Interviewer: What is the target, and where does the binder sit?

Designer: It is a bacterial YkuD domain-containing protein. The site spans loops, strands and helices, mixing nonpolar and aromatic side chains with polar and charged ones.

Interviewer: The target sequence is: MEVDLMARYELGAIYKIDGGEKSYYARLLTSDVYGVFEPVLGEICQATFENTPYRLYISTGSFAVKRGFWEKVIPSPDKTDAERWSGPSHLIGFAPWDIESSLERRNSFDRHGCTEILNREEYITYLKLGYMSNILPMYENIPKFLDIYYENWPQSYIYSSVLGGTHEHEKKQISILKELGFDVSQYE

The starting design, a 63-residue minibinder, is: MTPQELAEDFAASIVERLRGPEPEITRQIRSLGKDIAASGMGMSDDEAVRLLREAYDAEVARR

Folding the sequences together gives this model.
């Protein structure tokens, strides 16, 4: 009954996402994009999250929230402060198993969800900041994604598929990361 | 939820995000499919591209 008195899908609200061993908290920023908070310290309340930055961003359909799979734990704050809880201006697309292709495509989405091809320098800057759009149409995969990549984001994701291909592919991946300024000493 | 129902959940925003003539739409769908497969936890490039194309075509036909 109390849940029926509050809209489940609410821009700016904070939702709890349960992983295998821990829970994650995420704010719905725009249509279907969520900012996943850094680990919270202390009480689960508005003030705590106002002082907590986002670690990473995910995107999925509305049904995770509208069907109640992710619980709304904190309602949207005052809309006049939307800039304070907004995410970055762009989130890039990145395929860690094909870094060369990712650099050629340079996909991004702005805050309205519109696609844009960023110039190389902007794209690399956003990659290093971890401002990636992680689009998972099947919401059940988001807790699994977070369980794997959240701890050491964005390095955990950027390096996740450097190895595992042919020797030549792996060398190319490593070479590109080195050229971009990433630490590749673990592969040397 | 089925993959089709989930794809339909994205359909309206996908349509509004993609612009240009069909060759450019095809390029955008193929390019976005690679990014989705990266995050999709076991979805192949081909599966992601088909999902996106089907959702896009369905939304366009509805309008």

How do they meet?

Designer: Binder helix 1 lies against the target's T60 to F63 and P137 to Y139. Helix 2 runs past target F109, R105 and W97, and the following loop reaches F145. All structures and binding effects here are computed estimates that await testing in the lab. Each mutant is made from, and compared with, the best design so far, called the reference.

Interviewer: What does the swap F10I do in helix 1?

Designer: It scores far below the starting design. F10 rests against target T60, G61 and P137, whereas the mutant cannot be placed reliably. Isoleucine is also hydrophobic, so the ring's reach and flat shape probably matter.

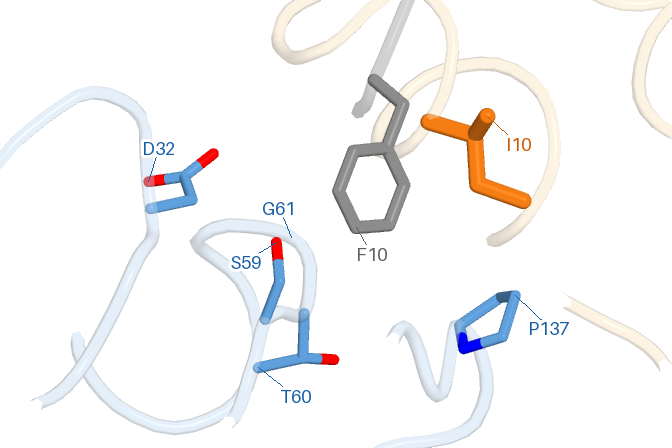
F10I, with the old side chain in gray, the new one in orange, and target residues including T60, G61 and P137 in blue. Only one of the repeated predictions is pictured each time, with dashes for its possible hydrogen bonds; the text goes by what most predictions agree on, which may be fewer bonds.

Interviewer: And L6Q with D9E, in the same helix?

Designer: The pair is predicted to strengthen binding and becomes the reference. L6 touched target M138 and Y139; Q6 meets F63 and Y139 and hydrogen-bonds to E140 and the Y139 backbone. Meanwhile, E9 only grazes target F63, giving up D9's hydrogen bonds to S62 and F63. The glutamine's polar contacts may outweigh that loss, but neither swap is tested alone.

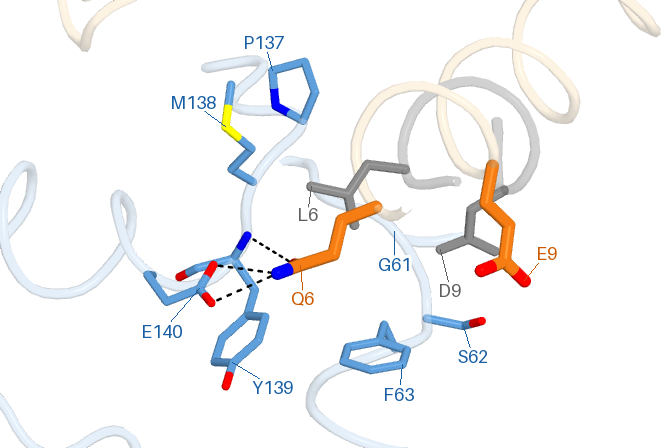
L6Q and D9E beside target S62, F63, M138, Y139 and E140.

Interviewer: How about L32I and A38K in helix 2?

Designer: That mutant scores far below the reference. I32 keeps the contact with target F109 and adds T115. K38 lies against target W97, losing alanine's contact with A95 and its backbone hydrogen bond to Y157. A long, charged side chain may fit poorly among these aromatics, though either swap could be responsible.

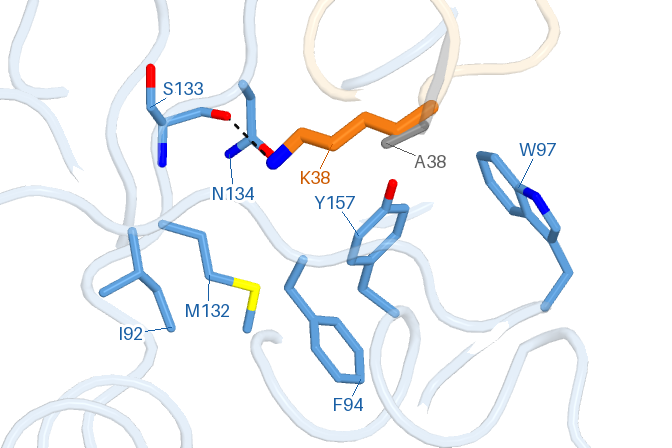
A38K among target F94, W97, N134 and Y157.

Interviewer: What happens with I36L, also in helix 2?

Designer: Predicted binding weakens sharply. Both side chains touch target I135 and P137, so the direct contacts don't explain it. Nearby, binder S39 loses target F145 and binder M41 loses N141, while other contacts form. Moving the side chain's branch point may alter how the helix and loop settle.

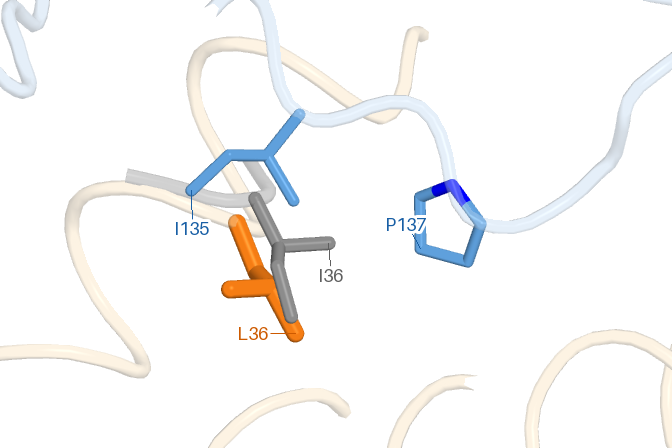
I36L next to target I135 and P137.

Interviewer: Suppose A7M in helix 1 comes with Q28L in helix 2?

Designer: Together they score far below the reference. Position 7 moves from target M138 to P137. L28 still touches target T115 but cannot make glutamine's hydrogen bond, and binder D35 loses its bond to target N107. Losing these polar links is a plausible cost, although the bulkier methionine may contribute.

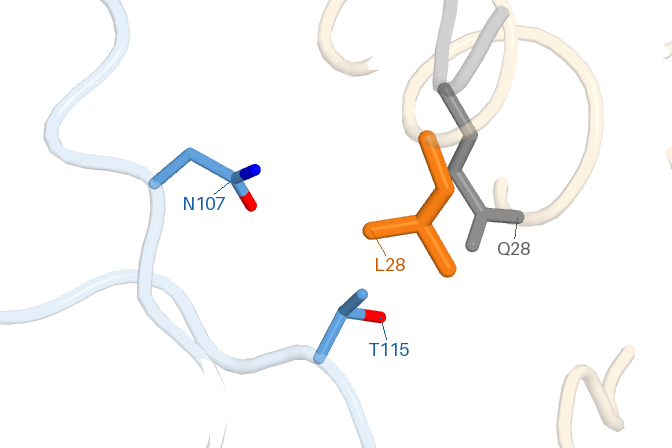
Q28L with target N107 and T115.

Interviewer: What of D35E and A38R, both in helix 2?

Designer: They are predicted to weaken binding greatly, and no dependable pose emerges. In the reference, D35 touches target G93, forms a salt bridge with R105 and hydrogen-bonds to N107, while A38 sits against target A95. Glutamate preserves the charge, but both swaps lengthen side chains where room may be limited.

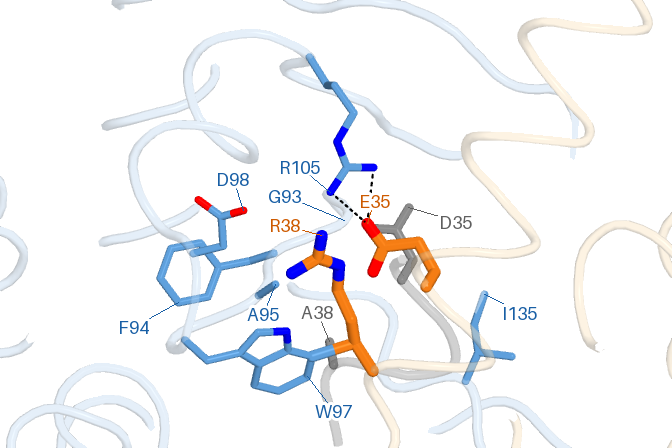
D35E and A38R near target G93, A95, W97 and R105.

Interviewer: And the helix 2 neighbours S31G and L32E?

Designer: This mutant falls far below the reference, with its placement uncertain. S31 had hydrogen-bonded to target R105, and L32 had leaned on F109. Glycine removes the hydroxyl and tends to loosen helices, while glutamate brings charge to a nonpolar contact. Either could hurt.

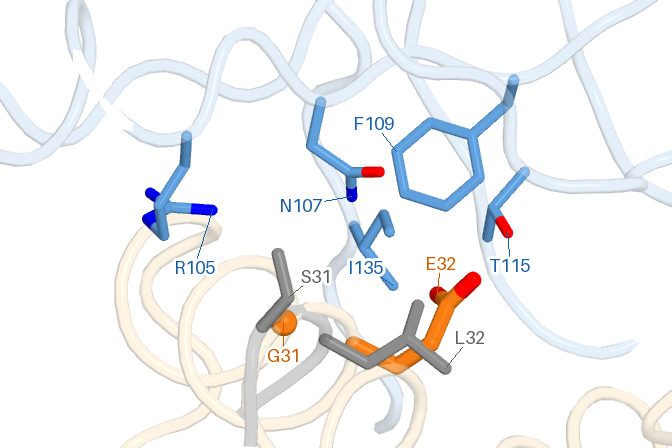
S31G and L32E laid onto the earlier design's pose, with target R105, N107, F109 and T115.

Interviewer: How does I36V fare?

Designer: It scores below the reference. Valine still reaches target I135 and P137, but binder S31 loses a hydrogen bond to R105, and the binder's loop loses some packing. Valine keeps isoleucine's branching with one carbon fewer, which may explain why it costs less than leucine.

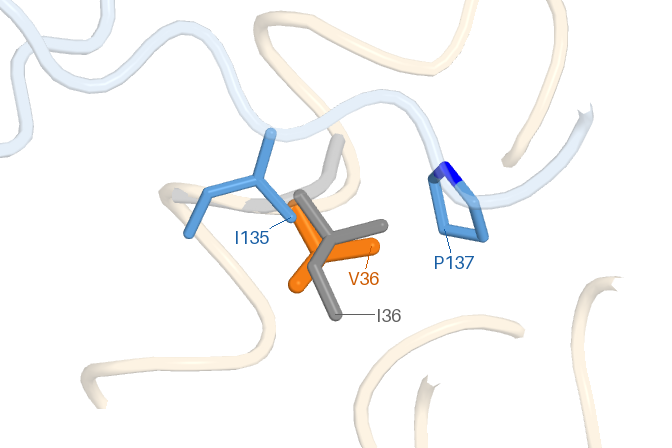
I36V beside target I135 and P137.

Interviewer: Back in helix 1, what does R17P do?

Designer: Binding is expected to be much weaker. R17 touched target G113 and hydrogen-bonded to the target's S31 and H112 backbone; proline makes no lasting contact. It also lacks the backbone NH that a helix uses, so the fold may suffer too.

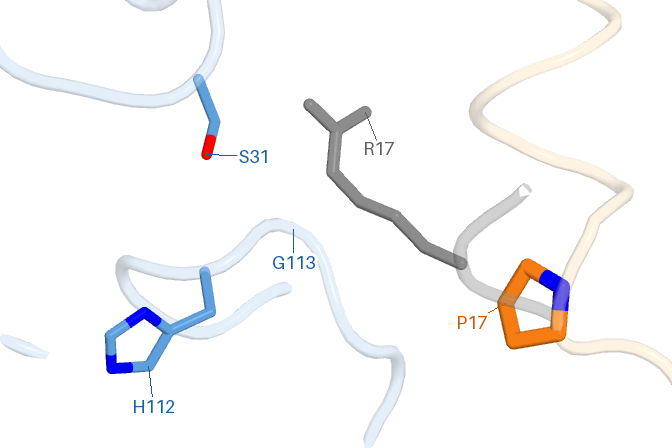
R17P with target S31, H112 and G113.

Interviewer: What about G42D, in the loop after helix 2?

Designer: It scores above the reference and is carried forward. Glycine had no stable contact, whereas aspartate lies along target L136, P137 and M138 and hydrogen-bonds to N141 and the M138 backbone. A short hydrogen-bond acceptor seems well suited to these polar groups at the edge of a nonpolar patch.

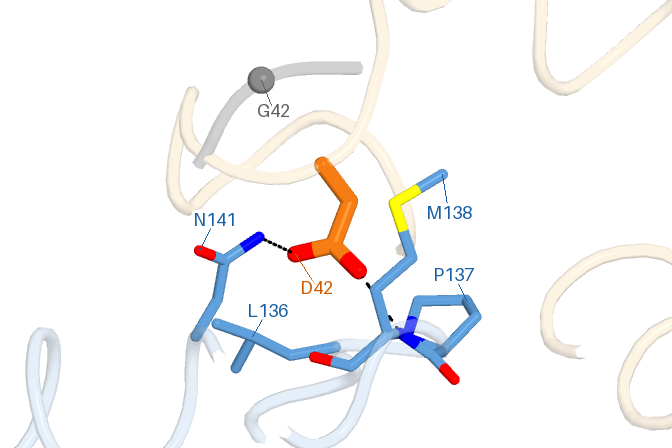
G42D alongside target L136, P137, M138 and N141.

Interviewer: And P3E, early in helix 1, with D35S?

Designer: Predicted binding drops steeply. E3 touches target M138 as proline did, but S35 merely brushes I135, without aspartate's links to R105 and N107. The binder shifts, and its S31 also lets go of R105, although its E5 gains a salt bridge to target R67. The contacts point toward position 35 without isolating it.

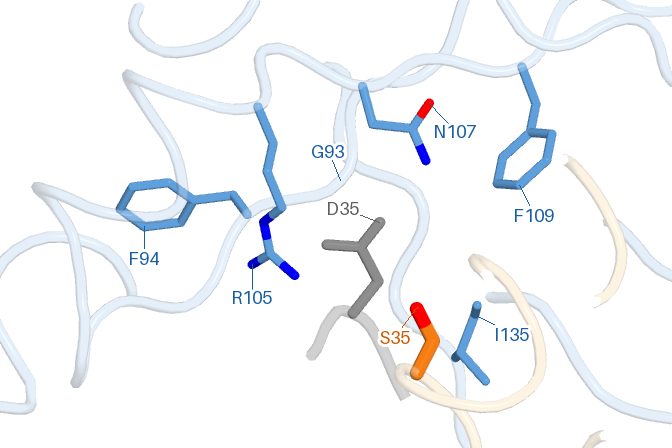
D35S among target G93, R105, N107 and I135.

Interviewer: What if A7M is paired with L32Q?

Designer: The result scores far below the reference. M7 rests on target M138, which alanine only skimmed, and Q32 keeps F109 while adding T115. Binder R17 loses its bond to the target H112 backbone. These contacts explain little, though a polar amide may suit F109 poorly, or methionine may crowd the interface.

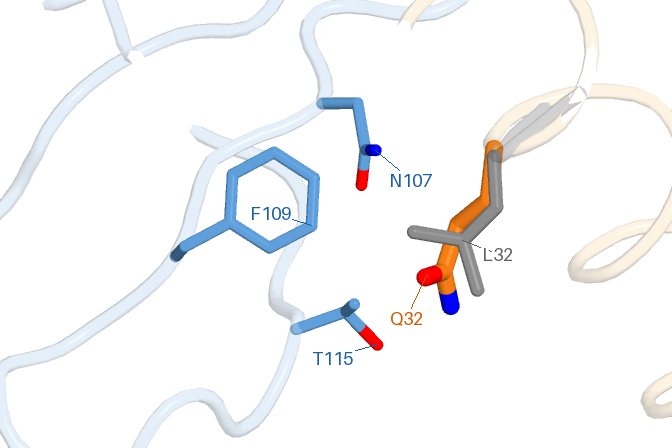
L32Q near target N107, F109 and T115.

Interviewer: How does S31E do on its own?

Designer: It is predicted to weaken binding. Glutamate forms a salt bridge with target R105 and touches N107, replacing serine's side-chain and backbone hydrogen bonds to R105. Pairing opposite charges apparently does not make up for the smaller residue's close fit.

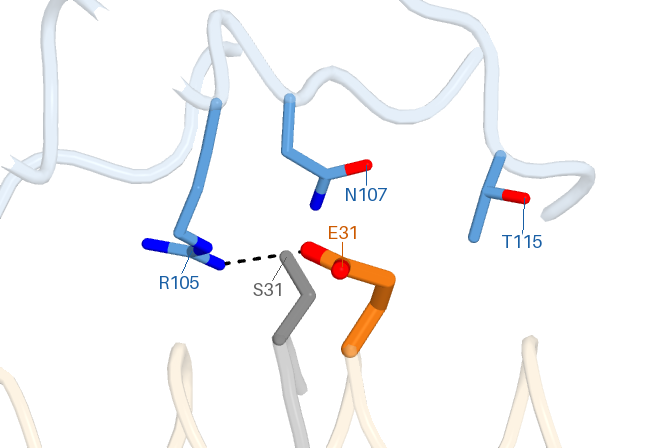
S31E with target R105, N107 and T115.

Interviewer: And P3K?

Designer: It scores about level with the reference, so proline stays. Lysine touches target M138 just as proline does, and binder M43 picks up P137. That suggests the position tolerates quite different side chains.

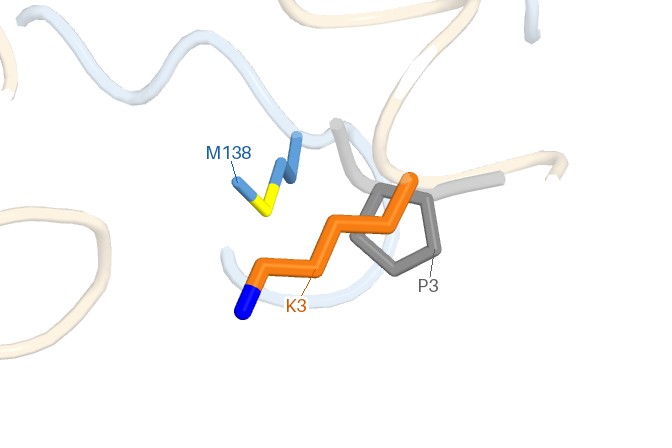
P3K beside target M138.

Interviewer: What comes of D35Q?

Designer: A large loss of predicted binding. Aspartate's contacts with target G93, R105 and N107 give way to a complex with no trustworthy pose. This swap isolates position 35, but glutamine is both neutral and longer, so charge and reach may each matter.

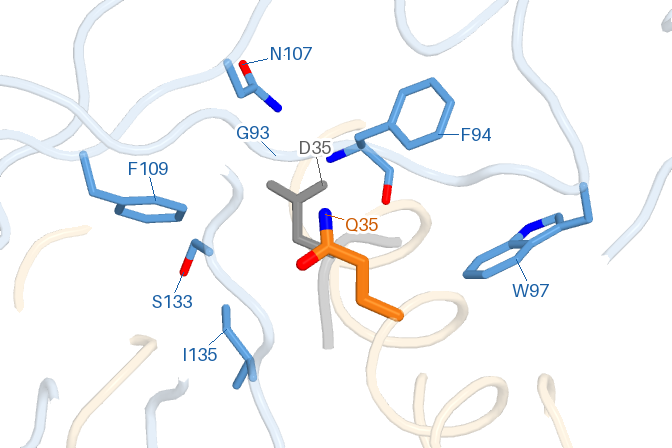
D35Q among target G93, F94, N107 and I135.

Interviewer: What does M1V do at the binder's N-terminus?

Designer: It scores above the reference and takes its place. Methionine touched target F63; valine touches both F63 and R67. Binder E9 also gains contact with target G61 and hydrogen bonds to S62, so the compact side chain may help helix 1 settle.

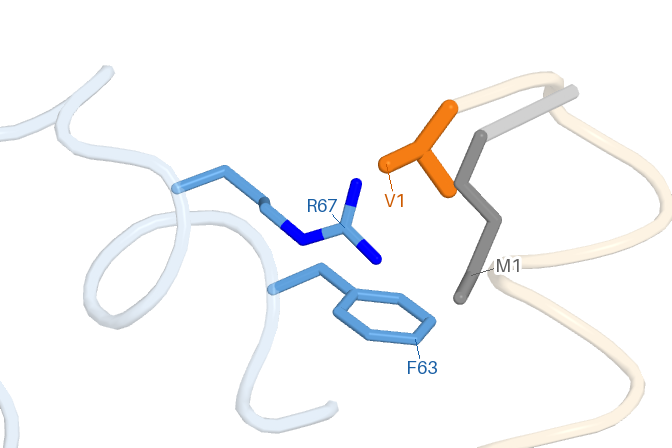
M1V next to target F63 and R67.

Interviewer: How about D42W in the loop?

Designer: It is predicted to weaken binding severely. Tryptophan retains only target M138, losing L136, P137 and aspartate's hydrogen bonds. The backbones of binder A37 and A38 also lose their bonds to target W97. With glycine and tryptophan both behind aspartate, a compact polar fit appears more useful here than bulk.

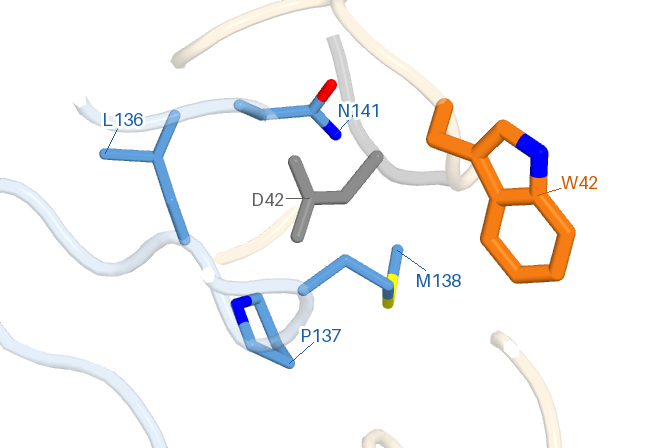
D42W with target L136, P137, M138 and N141.

Interviewer: And E5L in helix 1 together with D35T?

Designer: That mutant scores far below the reference. E5 had grazed target F63, and L5 makes no persistent contact. T35 only skims target W97, I135 and Y157, with the links to R105 and N107 gone. The binder moves, and its Q28 loses the bond to target T115. This fits a need for aspartate, though E5L may share the blame.

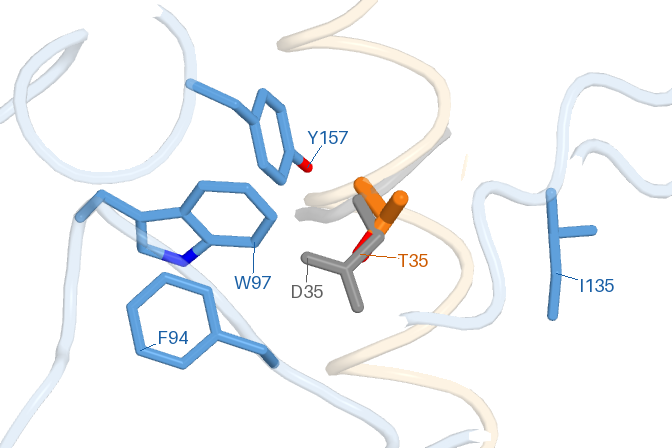
D35T, with the old binder laid onto the new pose, near target F94, W97, I135 and Y157.

Interviewer: Which design comes out best overall?

Designer: The one carrying M1V, L6Q, D9E and G42D. It scores far above the start, and its interface is predicted with confidence.

Its sequence is: VTPQEQAEEFAASIVERLRGPEPEITRQIRSLGKDIAASGMDMSDDEAVRLLREAYDAEVARR

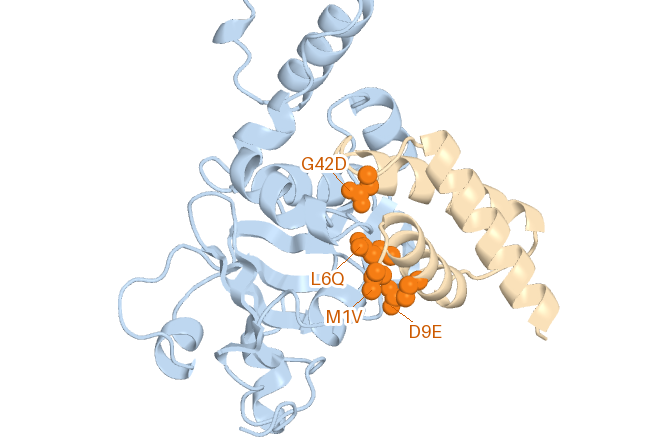
The whole final complex, with the target pale blue, the binder pale orange, and the side chains that differ from the start as orange spheres.

Interviewer: So what does this target want from a binder?

Designer: The predictions favor aspartate at binder position 35, facing target R105 and N107; every mutant replacing it scores far lower, though only glutamine is tested alone. They also favor an aromatic ring at 10 and isoleucine at 36 against target I135 and P137, where hydrophobicity alone seems insufficient. Position 31 prefers serine to glutamate beside target R105, and 42 suits a short acceptor, aspartate, for target N141 and the M138 backbone.

Around target S62, F63 and Y139, the favored binder residues are a compact V1 and the polar pair Q6 and E9, while position 3 appears tolerant. Combined swaps suggest, less firmly, keeping alanine at 7 and 38, a hydrogen-bonding glutamine at 28, and leucine at 32 against target F109. The predictions argue against proline at 17, a bulky ring at 42, and assuming that a chemically similar swap is safe where the fit is close.